# Side-chain swaps in a nanobody against a ribonuclease P protein

The target was the ribonuclease P protein component from Leptolinea.

Target sequence: MKRRFRLTRSNDIKRVRRAGKSYAHPLVVLVVSTASENTHRIAIITGKSVGGAVERNLIRRRLRAICDHLLPEMKPGFEAVLIARGPSQKAEFRDLENVVSSVFQRAGLINISNG

Starting nanobody, numbered sequentially along the chain: QVQLQESGGGLVQAGDSLRLSCTTSGSTFSRLTMGWFRQAPGEEREFGASIFSSGLTFYADSVKGRFTISRDNAKNTVYLQMNSLKAEDTAVYYCAAGEKFAGDSDEGAGYWGQGTQVTVSS

All structures and binding effects described here were computed, and none were measured.

## CDR3 at the target's H25 and P26

The first candidate swapped D to F at position 104 of the binder, where the aspartate lay against target H25 and P26 and formed a salt bridge with target R106. Modeling suggested that the binder gained affinity, and this became the working design. F104 still rested on H25 and P26, although neither it nor binder E107 now paired with R106. Binder A102 also settled onto target N98 and V99. A phenyl ring probably suited the histidine and proline rings well enough to outweigh the lost charge pairs.

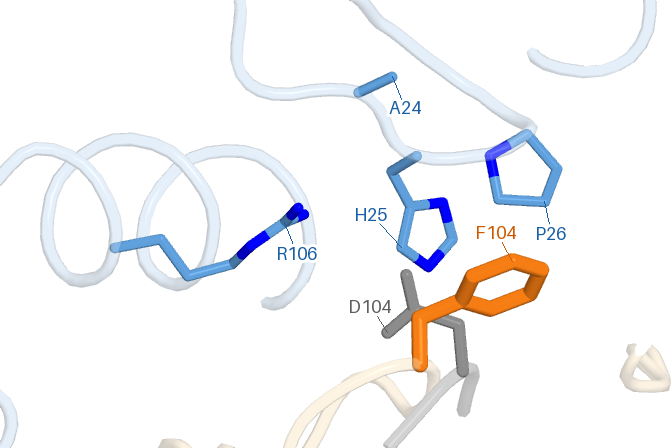
D to F at position 104 near target H25, P26 and R106, with the old side chain gray, the new one orange and target residues blue. Only one of the repeated predictions is pictured each time, with dashes for its possible hydrogen bonds; the text counts only contacts that most of the models share.

## CDR2 over the target's D95 and V99

Next came F to W at position 52, replacing a ring that sat on target D95 and V99. Predicted affinity turned out much lower. The model could not place this binder reliably, so any explanation is tentative, but the indole may have been too large for the site.

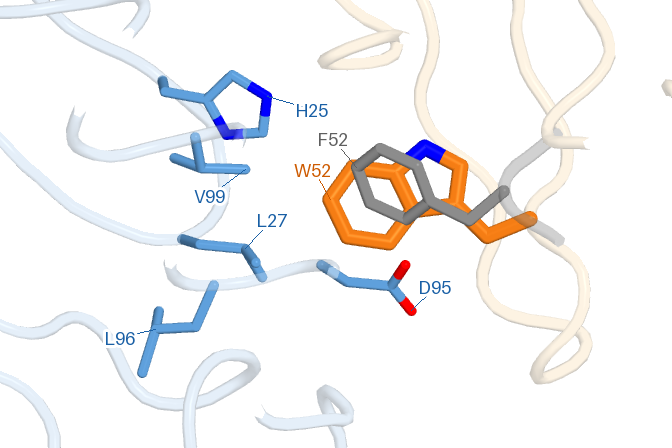
F to W at position 52, with target H25, L27, D95 and V99.

The same ring on target D95 and V99 was exchanged in the swap of F to I at position 52. This likely disfavored complex formation. Isoleucine touched D95 but missed V99, and a new hydrogen bond from binder S53 to D95 apparently did not compensate. The shorter, branched side chain seemed unable to cover the same surface.

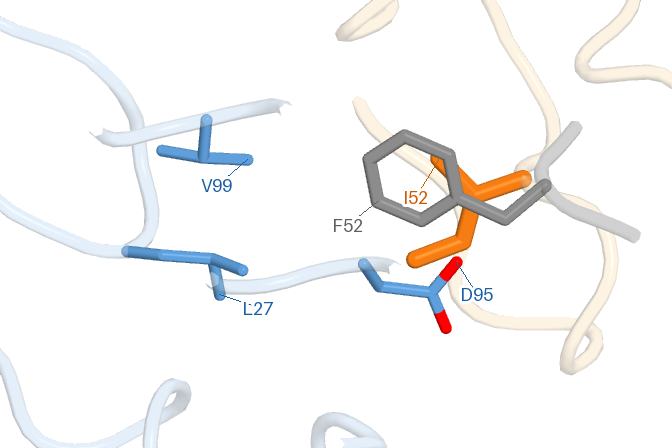
F to I at position 52, with target L27, D95 and V99.

F to Y at position 52 added a hydroxyl to the ring over target D95 and V99. Compared with the working design, this candidate showed a predicted loss of affinity. Tyrosine kept both contacts and hydrogen-bonded to target H25, so the contacts offered little explanation. Burying the hydroxyl may have cost more than the bond returned.

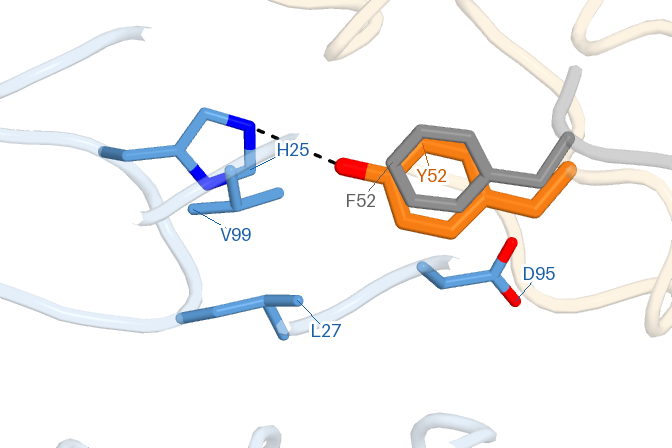
F to Y at position 52, with target H25, L27, D95 and V99.

## CDR3 along the target's helix from N98 to R106

Another candidate swapped A to Q at position 102. The alanine nestled against target N98 and V99, with a backbone hydrogen bond to target H25. With glutamine, the binder appeared in the model to bind much less tightly. Q102 kept the H25 bond, hydrogen-bonded to the backbone of N98 and V99, and reached target S102, while binder S53 lost its bond to target R94. Fitting a longer side chain here probably disturbed the seating elsewhere.

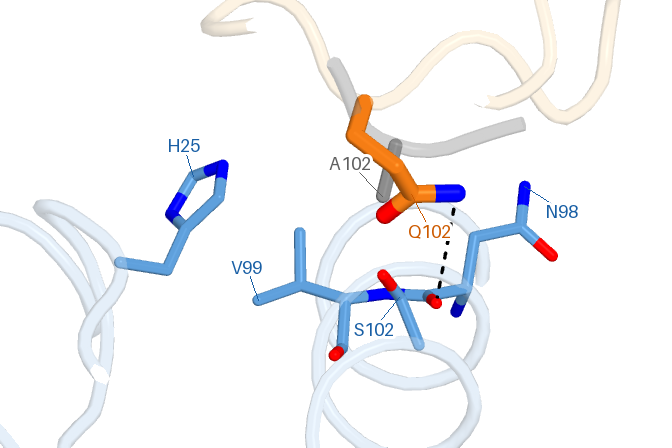
A to Q at position 102, with target H25, N98, V99 and S102.

G to D at position 108 put a side chain where there had been only a backbone hydrogen bond to target N114. The swap left the binder's predicted hold tighter, and it was carried forward alongside F104. D108 hydrogen-bonded to target S102 instead, while binder F52 slipped off target V99. A short carboxylate is a good partner for a serine hydroxyl, which plausibly explained the gain.

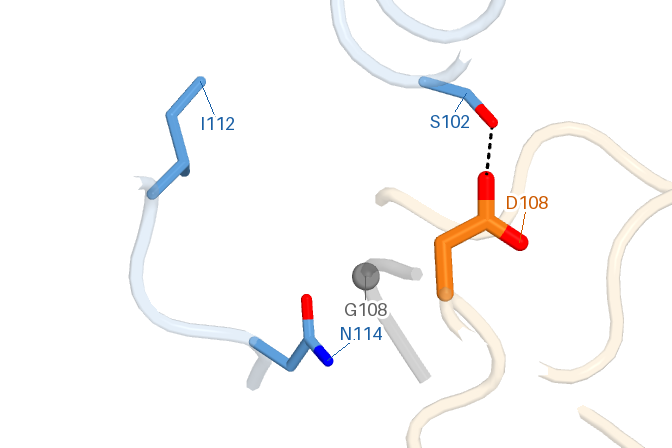
G to D at position 108, with target S102, I112 and N114.

K to P at position 100 replaced a lysine that only grazed target N98. Modeling suggested a large loss of affinity. Proline made closer contact with N98 and with target I112, but binder E99 lost its backbone hydrogen bond to N98, and binder S53 lost its bond to target R94. The restricted backbone of proline may have reshaped the loop.

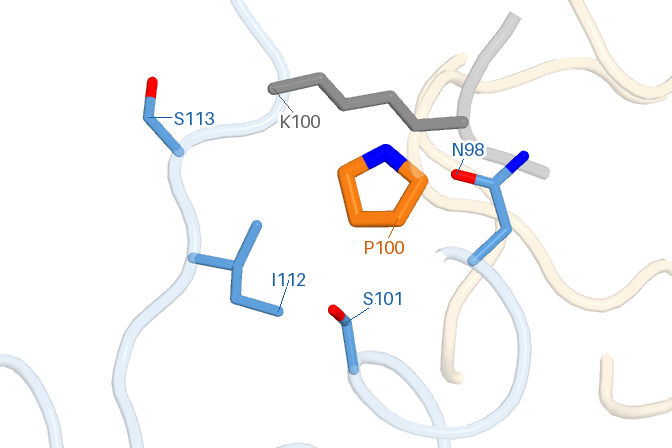
K to P at position 100, with target N98, I112 and S113.

The neighboring swap, F to W at position 101, also involved a residue that hardly reached target N98. Computed affinity came out lower. Tryptophan was just as remote from the target, so direct contacts did not account for the drop. The ring might instead have mattered to the nanobody's own structure.

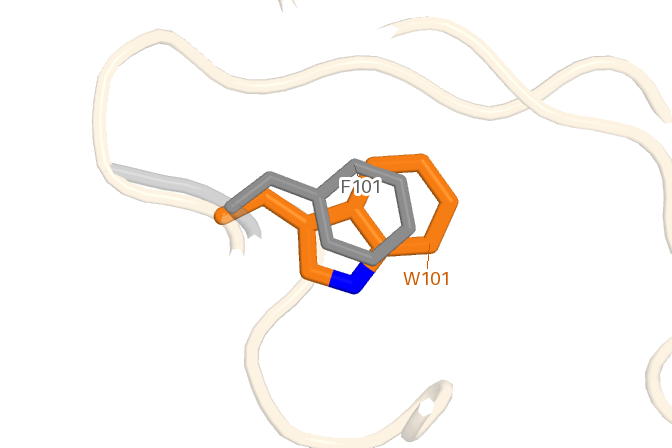
F to W at position 101, with no target residue close enough to draw.

S to L at position 105 changed a serine in glancing contact with target S102 and R106. The prediction was that this strongly disfavored complex formation. Leucine leaned on R106, while the bond between binder S53 and target R94 disappeared. A bulky hydrophobic group was perhaps a poor match for this polar patch.

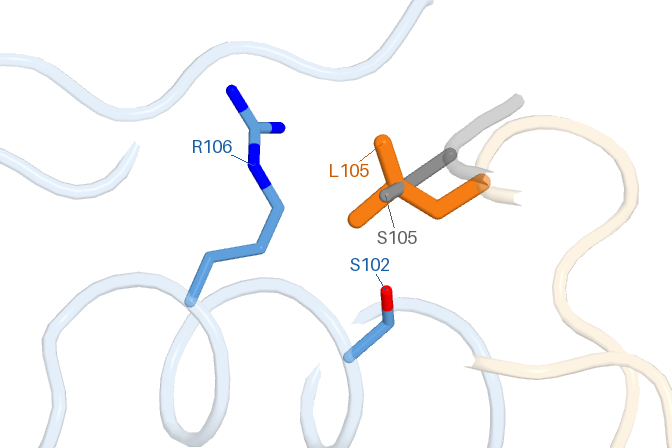
S to L at position 105, with target S102 and R106.

D to I at position 108 replaced the aspartate that hydrogen-bonded to target S102. Against the working design, the candidate showed a steep predicted loss of affinity. Isoleucine touched target S102, Q105, I112 and N114, and restored the backbone bond to N114. Those surroundings were mostly polar, so covering them with hydrocarbon was probably a poor trade for the side-chain hydrogen bond.

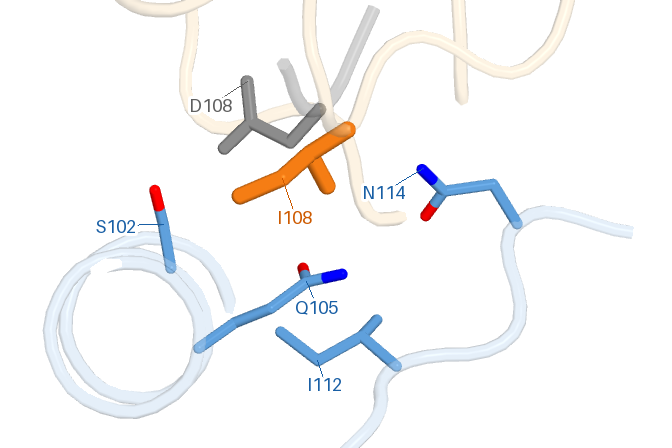
D to I at position 108, with target S102, Q105, I112 and N114.

## CDR2 beside the target's D95

F to N at position 52 was tested with the phenylalanine now resting only on target D95. With asparagine, the binder was predicted to bind far less tightly, and no trustworthy pose emerged. Together with the W, I and Y results, this suggested that the site favored a nonpolar ring of about phenylalanine's size.

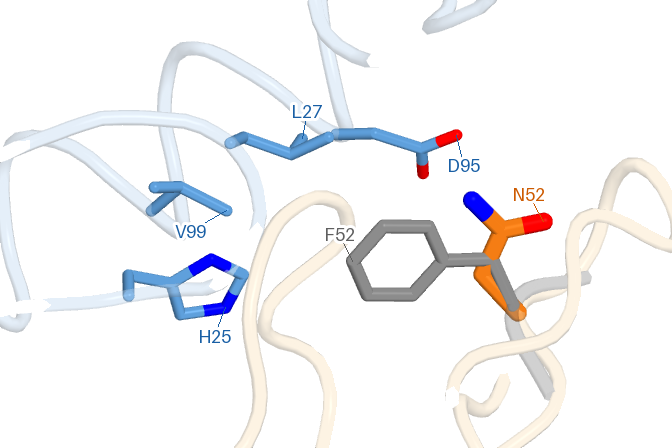
F to N at position 52, overlaid on the earlier design's pose, with target H25, L27, D95 and V99.

## CDR3 between the target's H25 and N98

A to Q at position 102 came up again, now with D108 present. The alanine still contacted target N98 and V99 and bonded through its backbone to target H25. The swap left the predicted hold much looser, this time without a dependable pose. D108 had evidently done nothing to accommodate glutamine.

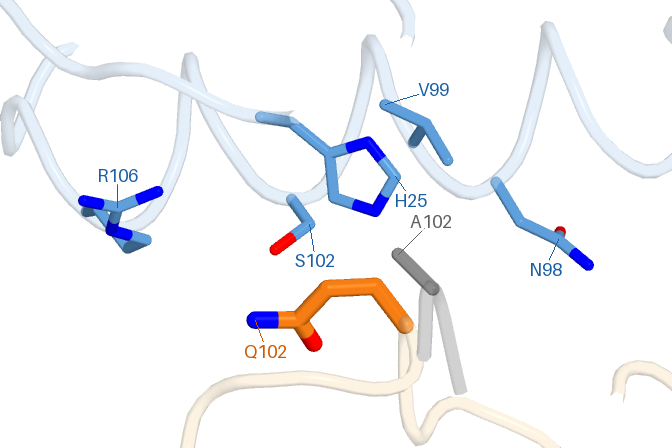
A to Q at position 102, with target H25, N98, V99, S102 and R106.

A to P at position 102 put a compact ring in place of that alanine against target H25, N98 and V99. Modeling suggested that the binder lost a great deal of affinity. Proline preserved the backbone bond to H25 and the contact with V99, but traded N98 for target S102. Even this modest extra bulk, or the backbone constraint that came with it, seemed hard to fit.

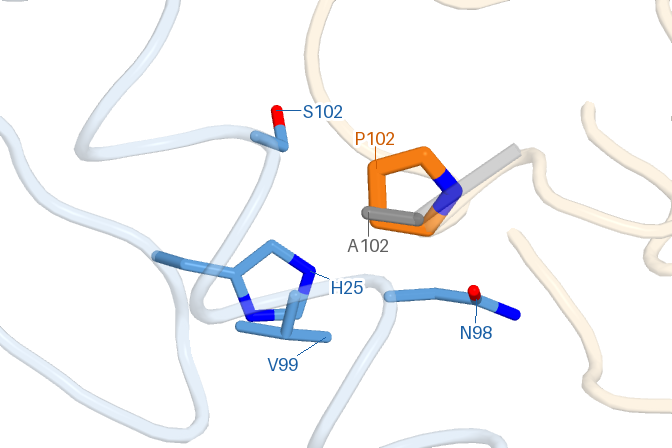
A to P at position 102, with target H25, N98, V99 and S102.

A to L at position 102 offered a larger hydrophobic group to the same target residues, H25, N98 and V99. Predicted affinity was far lower, and the binder's placement was too uncertain to read contacts from. Glutamine, proline and leucine differ chemically but are all bigger than alanine, so limited room was the simplest inference.

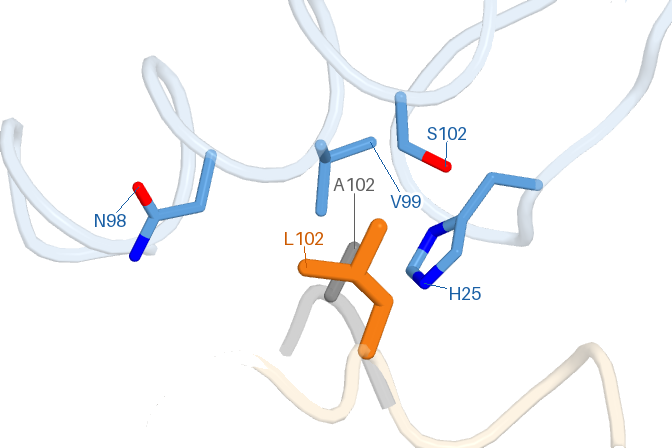
A to L at position 102, with target H25, N98, V99 and S102.

## The flanks of CDR3

E to T at position 107 altered a residue whose contact at this stage was a backbone hydrogen bond to target N114. The swap likely left complex formation about unaffected, and it was not kept. Threonine only brushed target R106, which suggested that the glutamate's charge had been contributing little. The bond from binder S53 to target R94 vanished here too, so its loss alone could not explain the large drops in other candidates.

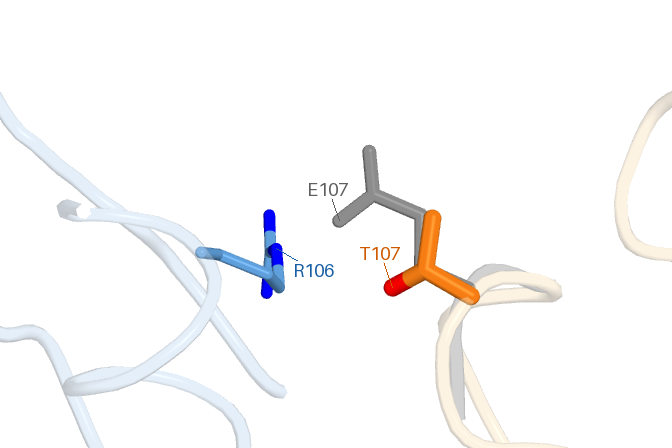
E to T at position 107, with target R106.

K to F at position 100 put an aromatic ring in place of the lysine that skimmed target N98. Relative to the working design, the computed affinity fell sharply. Phenylalanine came no closer to N98. Binder E99 gained interactions with target R94, while binder S53 and L56 lost theirs with target R94 and K90, respectively. The contacts gave no clear cause, though both proline and phenylalanine removed a flexible, charged side chain that may have suited the loop.

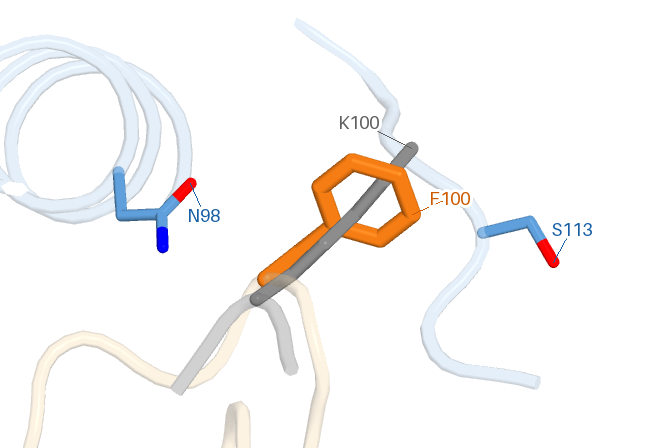
K to F at position 100, with target N98 and S113.

F to V at position 101 shrank the side chain that lay just within reach of target N98. With valine, the binder appeared to bind much more weakly in the model. Its contact with N98 remained marginal, again pointing to an indirect effect, such as lost support for the CDR3 conformation.

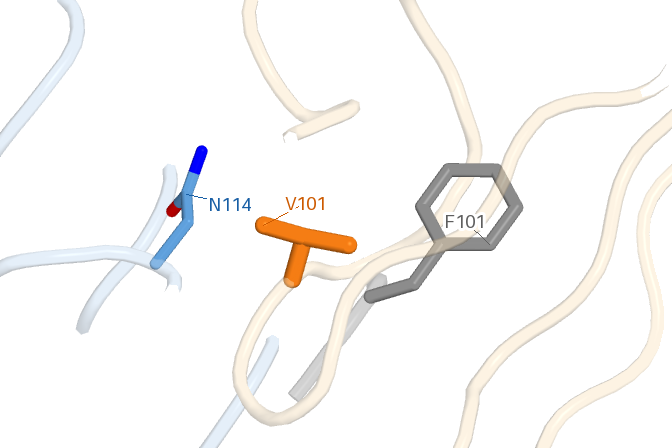
F to V at position 101, with target N114.

## The edge of CDR2 at the target's P26

F to L at position 58 replaced a ring lying on target P26 and L27. This left the predicted hold tighter, and L58 joined the working design. Leucine touched only P26, but binder F52 regained target V99, and binder E99 added a backbone hydrogen bond to target R94. The smaller side chain may have let the neighboring residues seat better.

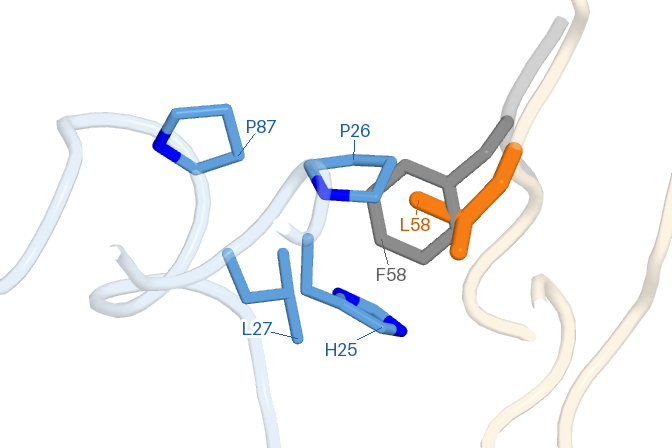
F to L at position 58, with target H25, P26, L27 and P87.

## CDR3 near the target's N98

F to L at position 101 changed the ring that had only faint contact with target N98. Modeling suggested a severe loss of affinity and yielded no convincing pose. Both aliphatic replacements had fared worse than tryptophan, consistent with an aromatic ring helping to organize the loop, though that role remained an inference.

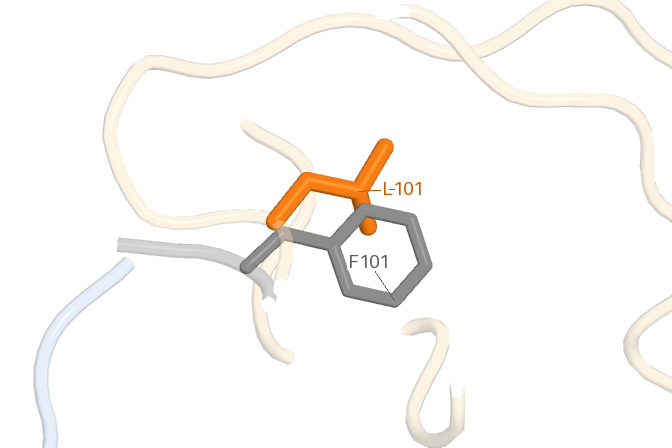
F to L at position 101, with no target residue close enough to draw.

## What the predictions favored at this interface

The best design combined D to F at position 104, G to D at position 108 and F to L at position 58. Its predicted binding was far better than that of the starting nanobody, and its interface was modeled with confidence.

Final sequence: QVQLQESGGGLVQAGDSLRLSCTTSGSTFSRLTMGWFRQAPGEEREFGASIFSSGLTLYADSVKGRFTISRDNAKNTVYLQMNSLKAEDTAVYYCAAGEKFAGFSDEDAGYWGQGTQVTVSS

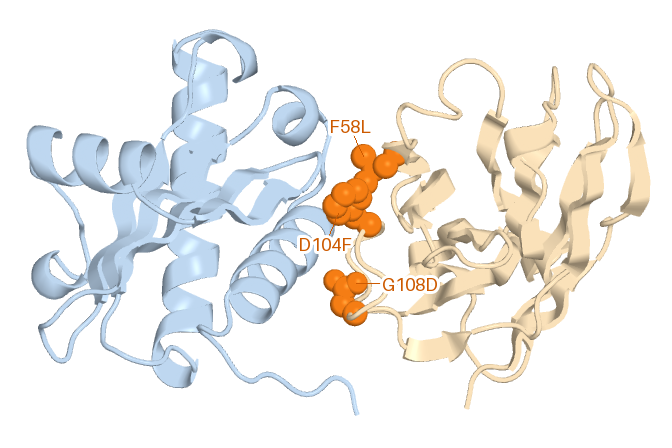
The whole final complex, with the target pale blue, the binder pale orange and the side chains that differ from the start as orange spheres.

The predictions favored nonpolar cover for the target's H25 and P26, supplied by phenylalanine at binder position 104 and, on P26, leucine at 58. Over target D95 and V99, phenylalanine at binder position 52 beat every replacement tried. Binder position 102 did best as alanine, tucked against target N98 and V99 with its backbone bonded to H25.

The polar part of the site favored polar partners, with aspartate at binder position 108 bonding to target S102 and serine preferred over leucine at 105. In the final model, binder R31, S53 and E99 engaged target R94, and binder S54 bonded to target D95, although these positions were never varied. A salt bridge to target R106 appeared dispensable.

The predictions argued against enlarging binder position 102, putting bulky hydrophobic groups at 105 or 108, and replacing K100 or F101 merely because they made little contact. Extra contacts were an unreliable guide, and the favored side chains were those that seemed to fit the local space and polarity without unsettling the loops.